Tuning a helical minibinder against ribosomal protein uS17

The surface this binder covers is made mostly of beta strands, with exposed hydrophobic side chains among charged ones and a stretch of loop near the N-terminus. It belongs to small ribosomal subunit protein uS17 from Clostridium botulinum. All structures and outcomes here come from computation, and none has been measured.

Target sequence: MERSNRKTRIGRVVSNKMDKTIVVAVETKVRHPLYGKIMNRTTKFKAHDENNAANINDKVLIMETRPLSKQKRWRLVEVVEKAK

Starting binder, 67 residues: PSPLERAERRRQILLRLAVATLAVIRRAGPGSPEAKRMVAAALALREEDGSEDSRIMIRALRRKMAQ

Modelled complex:
């Protein structure tokens, strides 16, 4: 079976109001097309958190998965650093 | 590919290895030879931009290995 090219991200939890669902903010670096400078871009992803294990401001590892709903295409793999 | 794209690819390789490593630790235990090999591989791949995310991920793997 071929390995999937599923993407993996580390981000910060910005919402956990929905049952078994977190919103994760992920910062990426992009080159500005006009200025050439490296800039930060933040993208928010919905991820499945089966055990409601993640809290706001936790750093989490998420992985791309089959769509669980129209907007939820990621799952929580691990809380890698708890918020203080 | 640009330097930014190469760094992102390396980061993806490290994070995907970390996912697999966590799974092995969960299945076989932190003392297993397989878990030790995978953590060693993750440490060897922790290069690159030296990003805080990579440091956080390695710290998390070491924490799991100590349980």
């Amino acid at each position: 079976m071929e390995r999937s090219n599923r993407k993996t991200r580390i981000g910060r939890v910005v919402s956990n109001k929905m049952d078994k669902t977190i919103v994760v903010a992920v910062e990426t670096k992009v080159r500005h097309p006009l200025y050439g400078k490296i800039m930060n871009r933040t993208t928010k992803f919905k991820a499945h958190d089966e055990n409601n294990a993640a809290n706001i401001n936790d750093k989490v590892l998420i992985m791309e998965t089959r769509p669980l709903s129209k907007q939820k295409r990621w799952r929580l793999v691990e809380v890698v650093e708890k918020a203080k | 590919p640009s330097p930014l794209e190469r760094a992102e690819r390396r980061r993806q390789i490290l994070l995907r290895l970390a996912v697999a490593t966590l799974a092995v630790i969960r299945r076989a235990g932190p003392g297993s030879p397989e878990a030790k090999r995978m953590v060693a591989a993750a440490l060897a791949l922790r290069e690159e931009d030296g990003s805080e995310d990579s440091r956080i991920m390695i710290r998390a793997l070491r924490r799991k290995m100590a349980q």

The binder's first helix lays Leu15 against target Thr8, Arg9, Ile10 and Leu61, and Val19 against Leu61, Met63 and Val77. Its third helix covers target Ile10 and Val80 and offers positive charges to Glu78 and Glu81. Every replacement is in the binder, and each mutant is compared with the parent sequence, meaning the best design so far.

Consider Arg16Lys/Gln67Arg, which is predicted to worsen binding. In the first helix, lysine keeps arginine's hydrogen bond to the backbone of target Ser4, while the terminal residue 67 has no stable contact in either form. The cost may lie elsewhere, as binder Glu8 loses its salt bridge to target Arg9, and binder Leu15 and Val19 lose some packing. The parent stays.

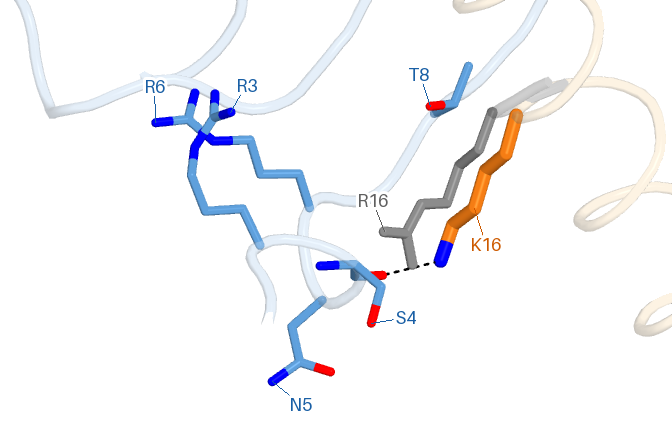
Arg16Lys is shown near target Ser4, Arg6 and Thr8, with the old side chain gray, the new one orange and target residues blue. The close-ups each come from a single predicted structure, whose polar contacts are dashed; some don't hold up in repeat predictions, and the text doesn't count them.

Once Glu8Asp/Glu52Trp is introduced, the modelled interaction weakens sharply. Aspartate is one carbon shorter than glutamate, which plausibly explains the lost bridge to target Arg9. Trp52, in the third helix, leans on target Lys59, which the glutamate only grazed, but that does not rescue the pair.

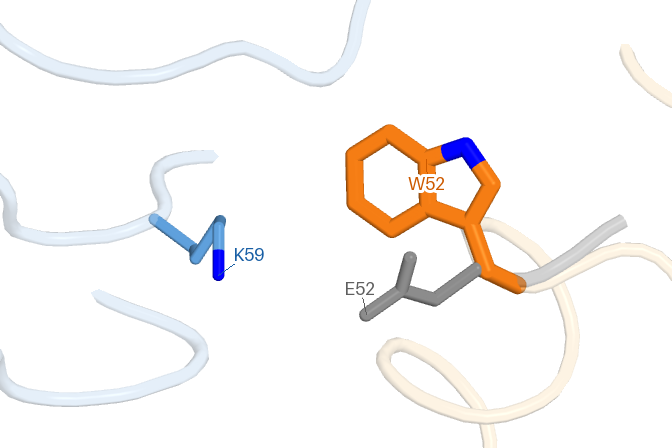
Glu52Trp is shown beside target Lys59.

The Arg16Asn/Arg62Glu mutant's affinity is estimated to be lower than that of the parent sequence. The shorter Asn16 hydrogen bonds to target Thr8 instead of the Ser4 backbone, and binder Glu8 again parts from target Arg9. Residue 62 makes no lasting contact, though its charge reversal could still contribute.

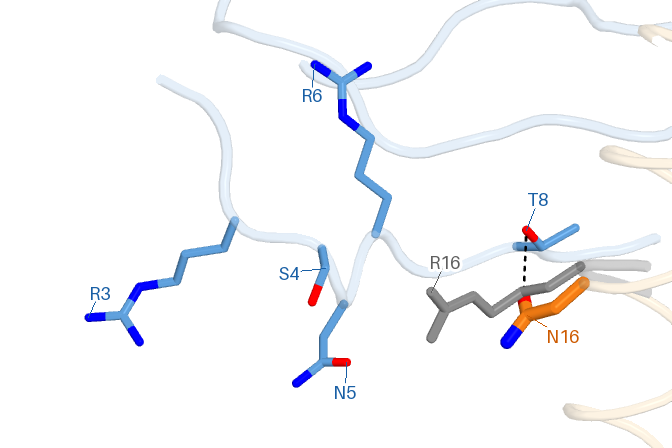
Arg16Asn is shown with target Ser4, Arg6 and Thr8.

With Gln12Asn/Ala60Tyr, predicted affinity is about retained. Shortening binder residue 12 removes its packing and backbone hydrogen bond with target Thr8. In the third helix, Tyr60 keeps alanine's contact with target Val80 and adds packing and a hydrogen bond to Glu78. Gain and loss may cancel, and neither replacement is kept.

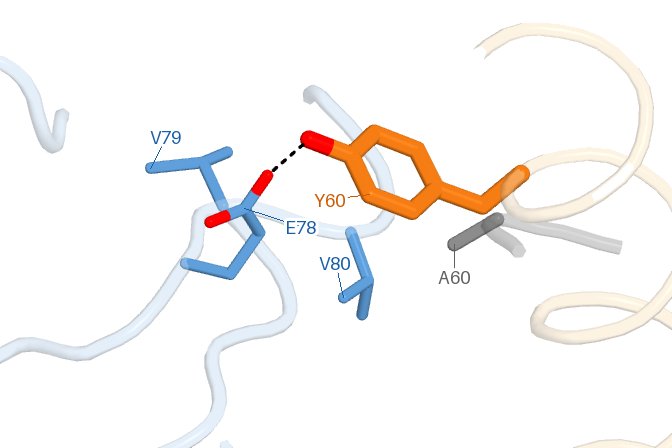
Ala60Tyr is shown with target Glu78, Val79 and Val80.

Versus the parent sequence, Arg16Lys/Met57Leu is predicted to bind better. Leu57, in the third helix, holds methionine's contacts with target Ile10 and Leu61 but gives up Val80, and Lys16 trades the bond to target Ser4 for a light touch on Arg6 and Thr8. A new salt bridge from binder Asp53 to target Lys59 may help offset these losses. Lys16 also appeared in a poorer mutant, so the credit is uncertain. This pair becomes the parent.

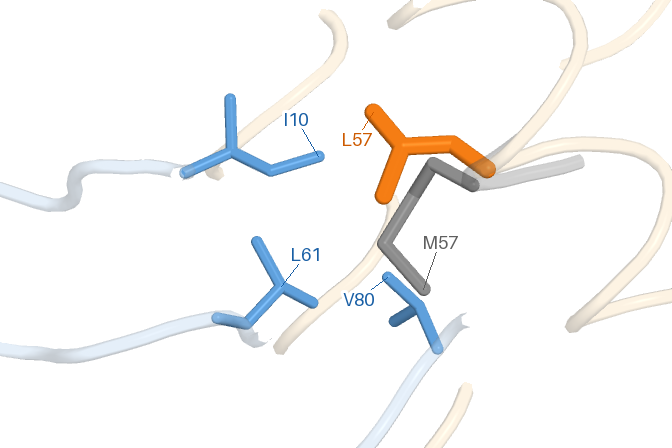
Met57Leu is shown with target Ile10, Leu61 and Val80.

Consider Pro1Gly/Ala44Arg, which is expected to leave binding about the same. Neither the N-terminal residue nor position 44 in the second helix engages the target, before or after. The pair is not carried forward.

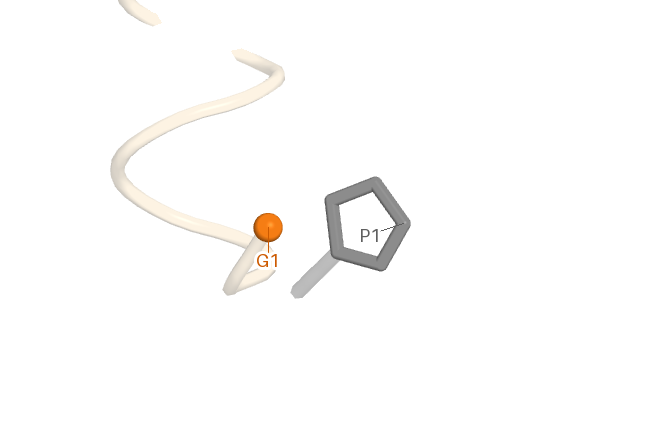
Pro1Gly is shown with the old binder laid onto the new pose and no target residue close enough to draw.

Once Ser2Glu/Val19Ile goes in, the computed interaction weakens. Glu2, near the N-terminus, loses serine's faint contact with target Arg31. Ile19 still meets target Met63 and Val77 and adds Thr8, but binder Arg26 loses its bridge to target Glu78, and binder Ile56 leaves target Val80. Perhaps the extra carbon shifts how the helices sit.

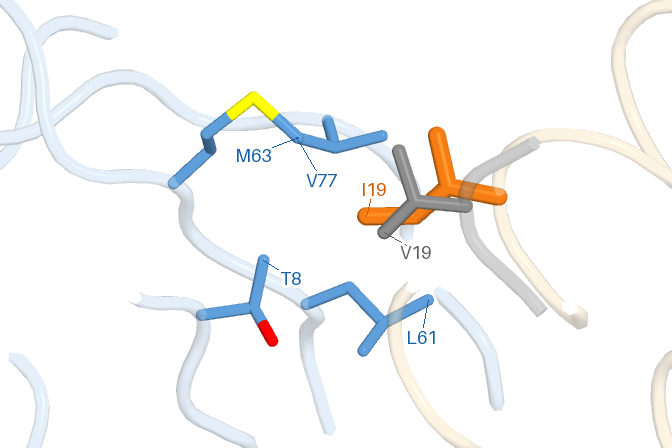
Val19Ile is shown among target Thr8, Leu61, Met63 and Val77.

The Pro1Gly/Arg11Gln/Ala28Glu/Met38Arg mutant's affinity is estimated to be close to the parent's. Binder residue 11, in the first helix, only brushes target Ile10 as either arginine or glutamine, and the other three positions have no persistent contact. That fits a neutral result, and the parent stays.

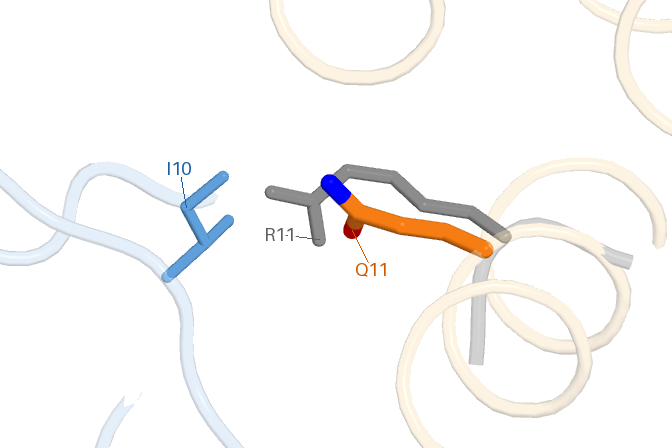
Arg11Gln is shown near target Ile10.

With Val19Phe/Asp53Trp, predicted affinity is greatly diminished. Phe19 keeps target Met63 and Val77 and reaches Arg3. Trp53 lies against target Ile10, Gly11 and Lys59 but cannot form aspartate's salt bridge. Binder Ile56 and Leu57 both lose packing, suggesting that one or both rings prop the third helix away from the strands.

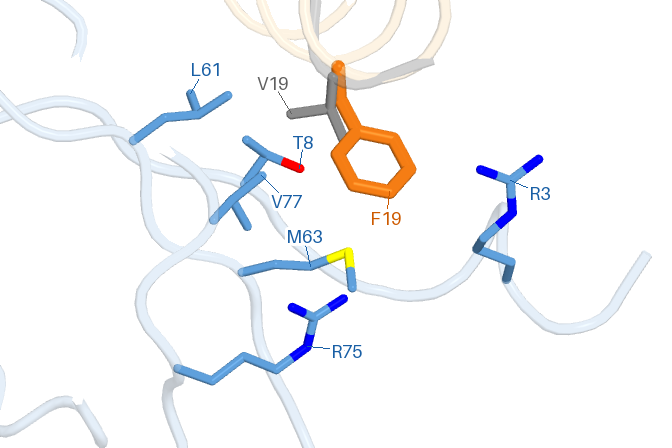
Val19Phe is shown with target residues including Arg3, Met63 and Val77.

Versus the parent sequence, Asp53Glu/Leu57Met binds worse in the prediction. The longer Glu53 switches its salt bridge from target Lys59 to Arg9 and hydrogen bonds to the Ile10 backbone, while Met57 regains target Val80. However, binder Val19 leaves target Met63 and Val77, and binder Arg11 comes near the likewise positive target Arg9. These costs may outweigh the local gains.

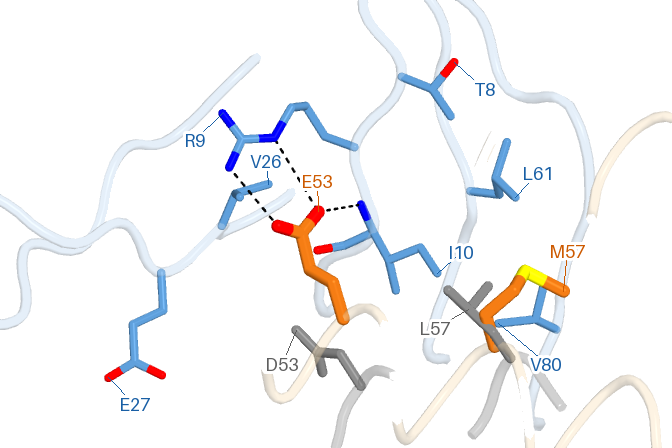
Asp53Glu/Leu57Met is shown with target residues including Arg9, Ile10, Leu61 and Val80.

Consider Pro1Gly/Arg11Gln/Lys36Arg/Leu57Met, which is predicted to improve binding. Met57 keeps target Ile10 and exchanges Leu61 for Val80, while the other three new residues make no stable contact. Binder Glu8 recovers its bridge to target Arg9 and binder Lys16 bonds to the backbone of target Arg6, although Asp53 loses its bridge to target Lys59. Removing a positive charge near target Arg9 might help, but Gly1 and Gln11 were also in a neutral mutant, so no single replacement earns the credit. All four enter the parent sequence.

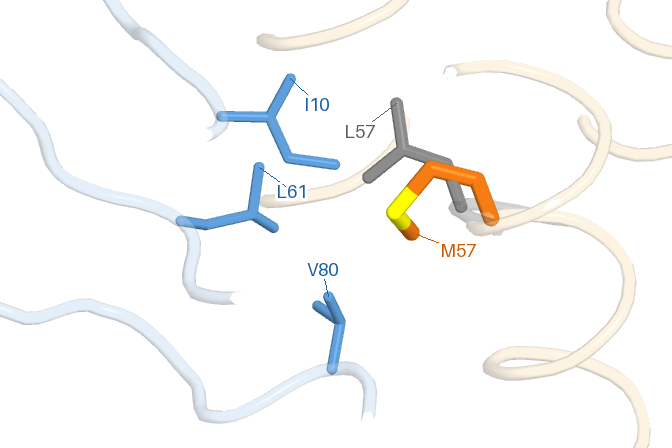
Leu57Met is shown with target Ile10, Leu61 and Val80.

Once Ala18Gly/Met38Arg is introduced, the modelled interaction weakens. Neither position contacts the target steadily, yet binder Met57 loses target Ile10 and Val80. Glycine tends to destabilize helices, so a looser first helix is one possible cause, particularly as Arg38 was tolerated in an earlier combination.

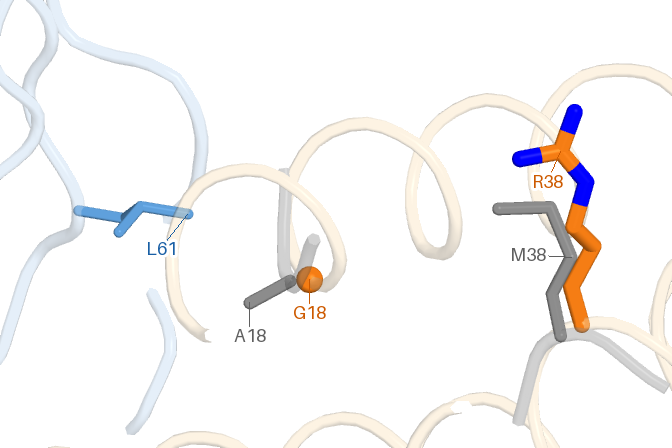
Ala18Gly/Met38Arg is shown with target Leu61.

The Lys16His/Val19Asp/Asp53Leu/Ala60Phe mutant's affinity is estimated to be far lower than the parent's. It cannot be placed reliably on the target, so its contacts are unknown. In the parent, Lys16 bonds to the target backbone at Ser4 and Arg6, Val19 meets target Met63 and Val77, and Asp53 and Ala60 meet target Ile10 and Val80, respectively. Burying a charge at position 19 is a likely problem, though any of the four could contribute.

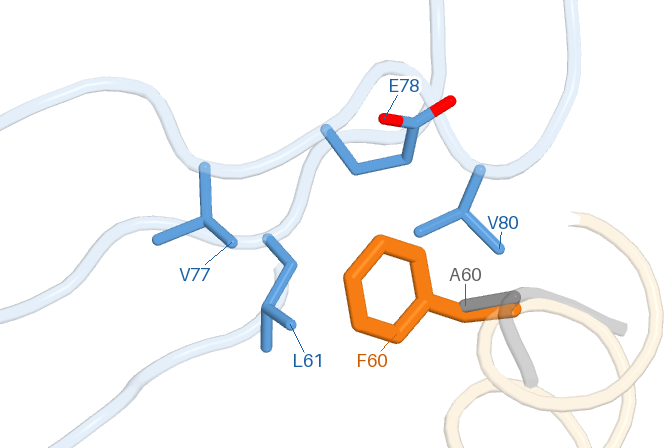
Ala60Phe is shown with target Leu61, Val77, Glu78 and Val80, with the old binder laid onto the new pose.

With Ala44Arg/Arg46Phe, predicted affinity improves over the parent sequence. Both positions lie in the second helix, with no lasting target contact before or after. Binder Val19 regains target Leu61 while binder Ile56 leaves target Lys59, but the contacts do not really explain the gain. Both replacements are kept.

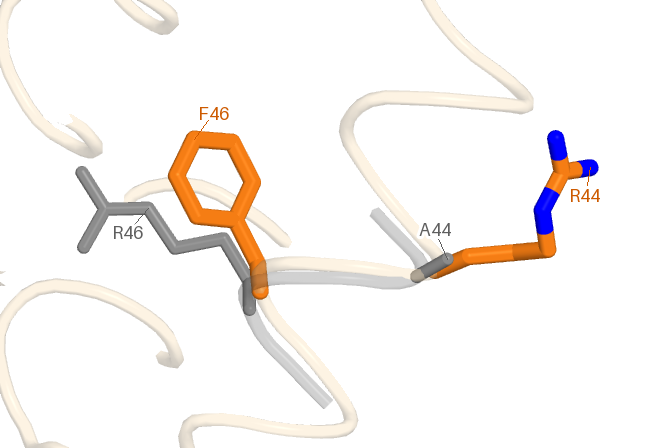
Ala44Arg/Arg46Phe is shown with no target residue close enough to draw.

That mutant is the best design overall, with a confidently modelled interface and far better predicted binding than the start. It carries Pro1Gly/Arg11Gln/Arg16Lys/Lys36Arg/Ala44Arg/Arg46Phe, and position 57 is back to methionine.

Final binder: GSPLERAERRQQILLKLAVATLAVIRRAGPGSPEARRMVAAALRLFEEDGSEDSRIMIRALRRKMAQ

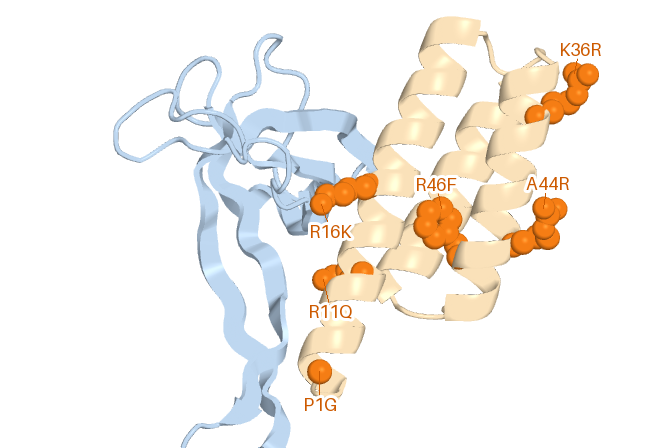
The whole final complex has the target in pale blue, the binder in pale orange and the side chains that differ from the start as orange spheres.

For this target, the predictions favor a core of modestly sized hydrophobic side chains: binder Leu15 over target Thr8 to Ile10, Val19 against Leu61, Met63 and Val77, and Ile56, Met57 and Ala60 across Ile10 and Val80. Leucine also serves at position 57, depending on the accompanying replacements. Binder Leu4 extends the packing to target Lys29, Val30 and Ile38.

Around that core, they favor polar side chains with enough reach. Binder Glu8 pairs with target Arg9, and binder Gln12 and Lys16 hydrogen bond to the target backbone. Target Glu78 takes binder Arg26 and Lys64, while target Glu81 takes binder Arg59 and Arg63. Positions outside the interface are worth varying too. Since every mutant combines replacements, the warnings are tentative, but the predictions argue against shortening Glu8, putting glycine at 18, adding bulk or charge at 19, and replacing Asp53 with anything larger.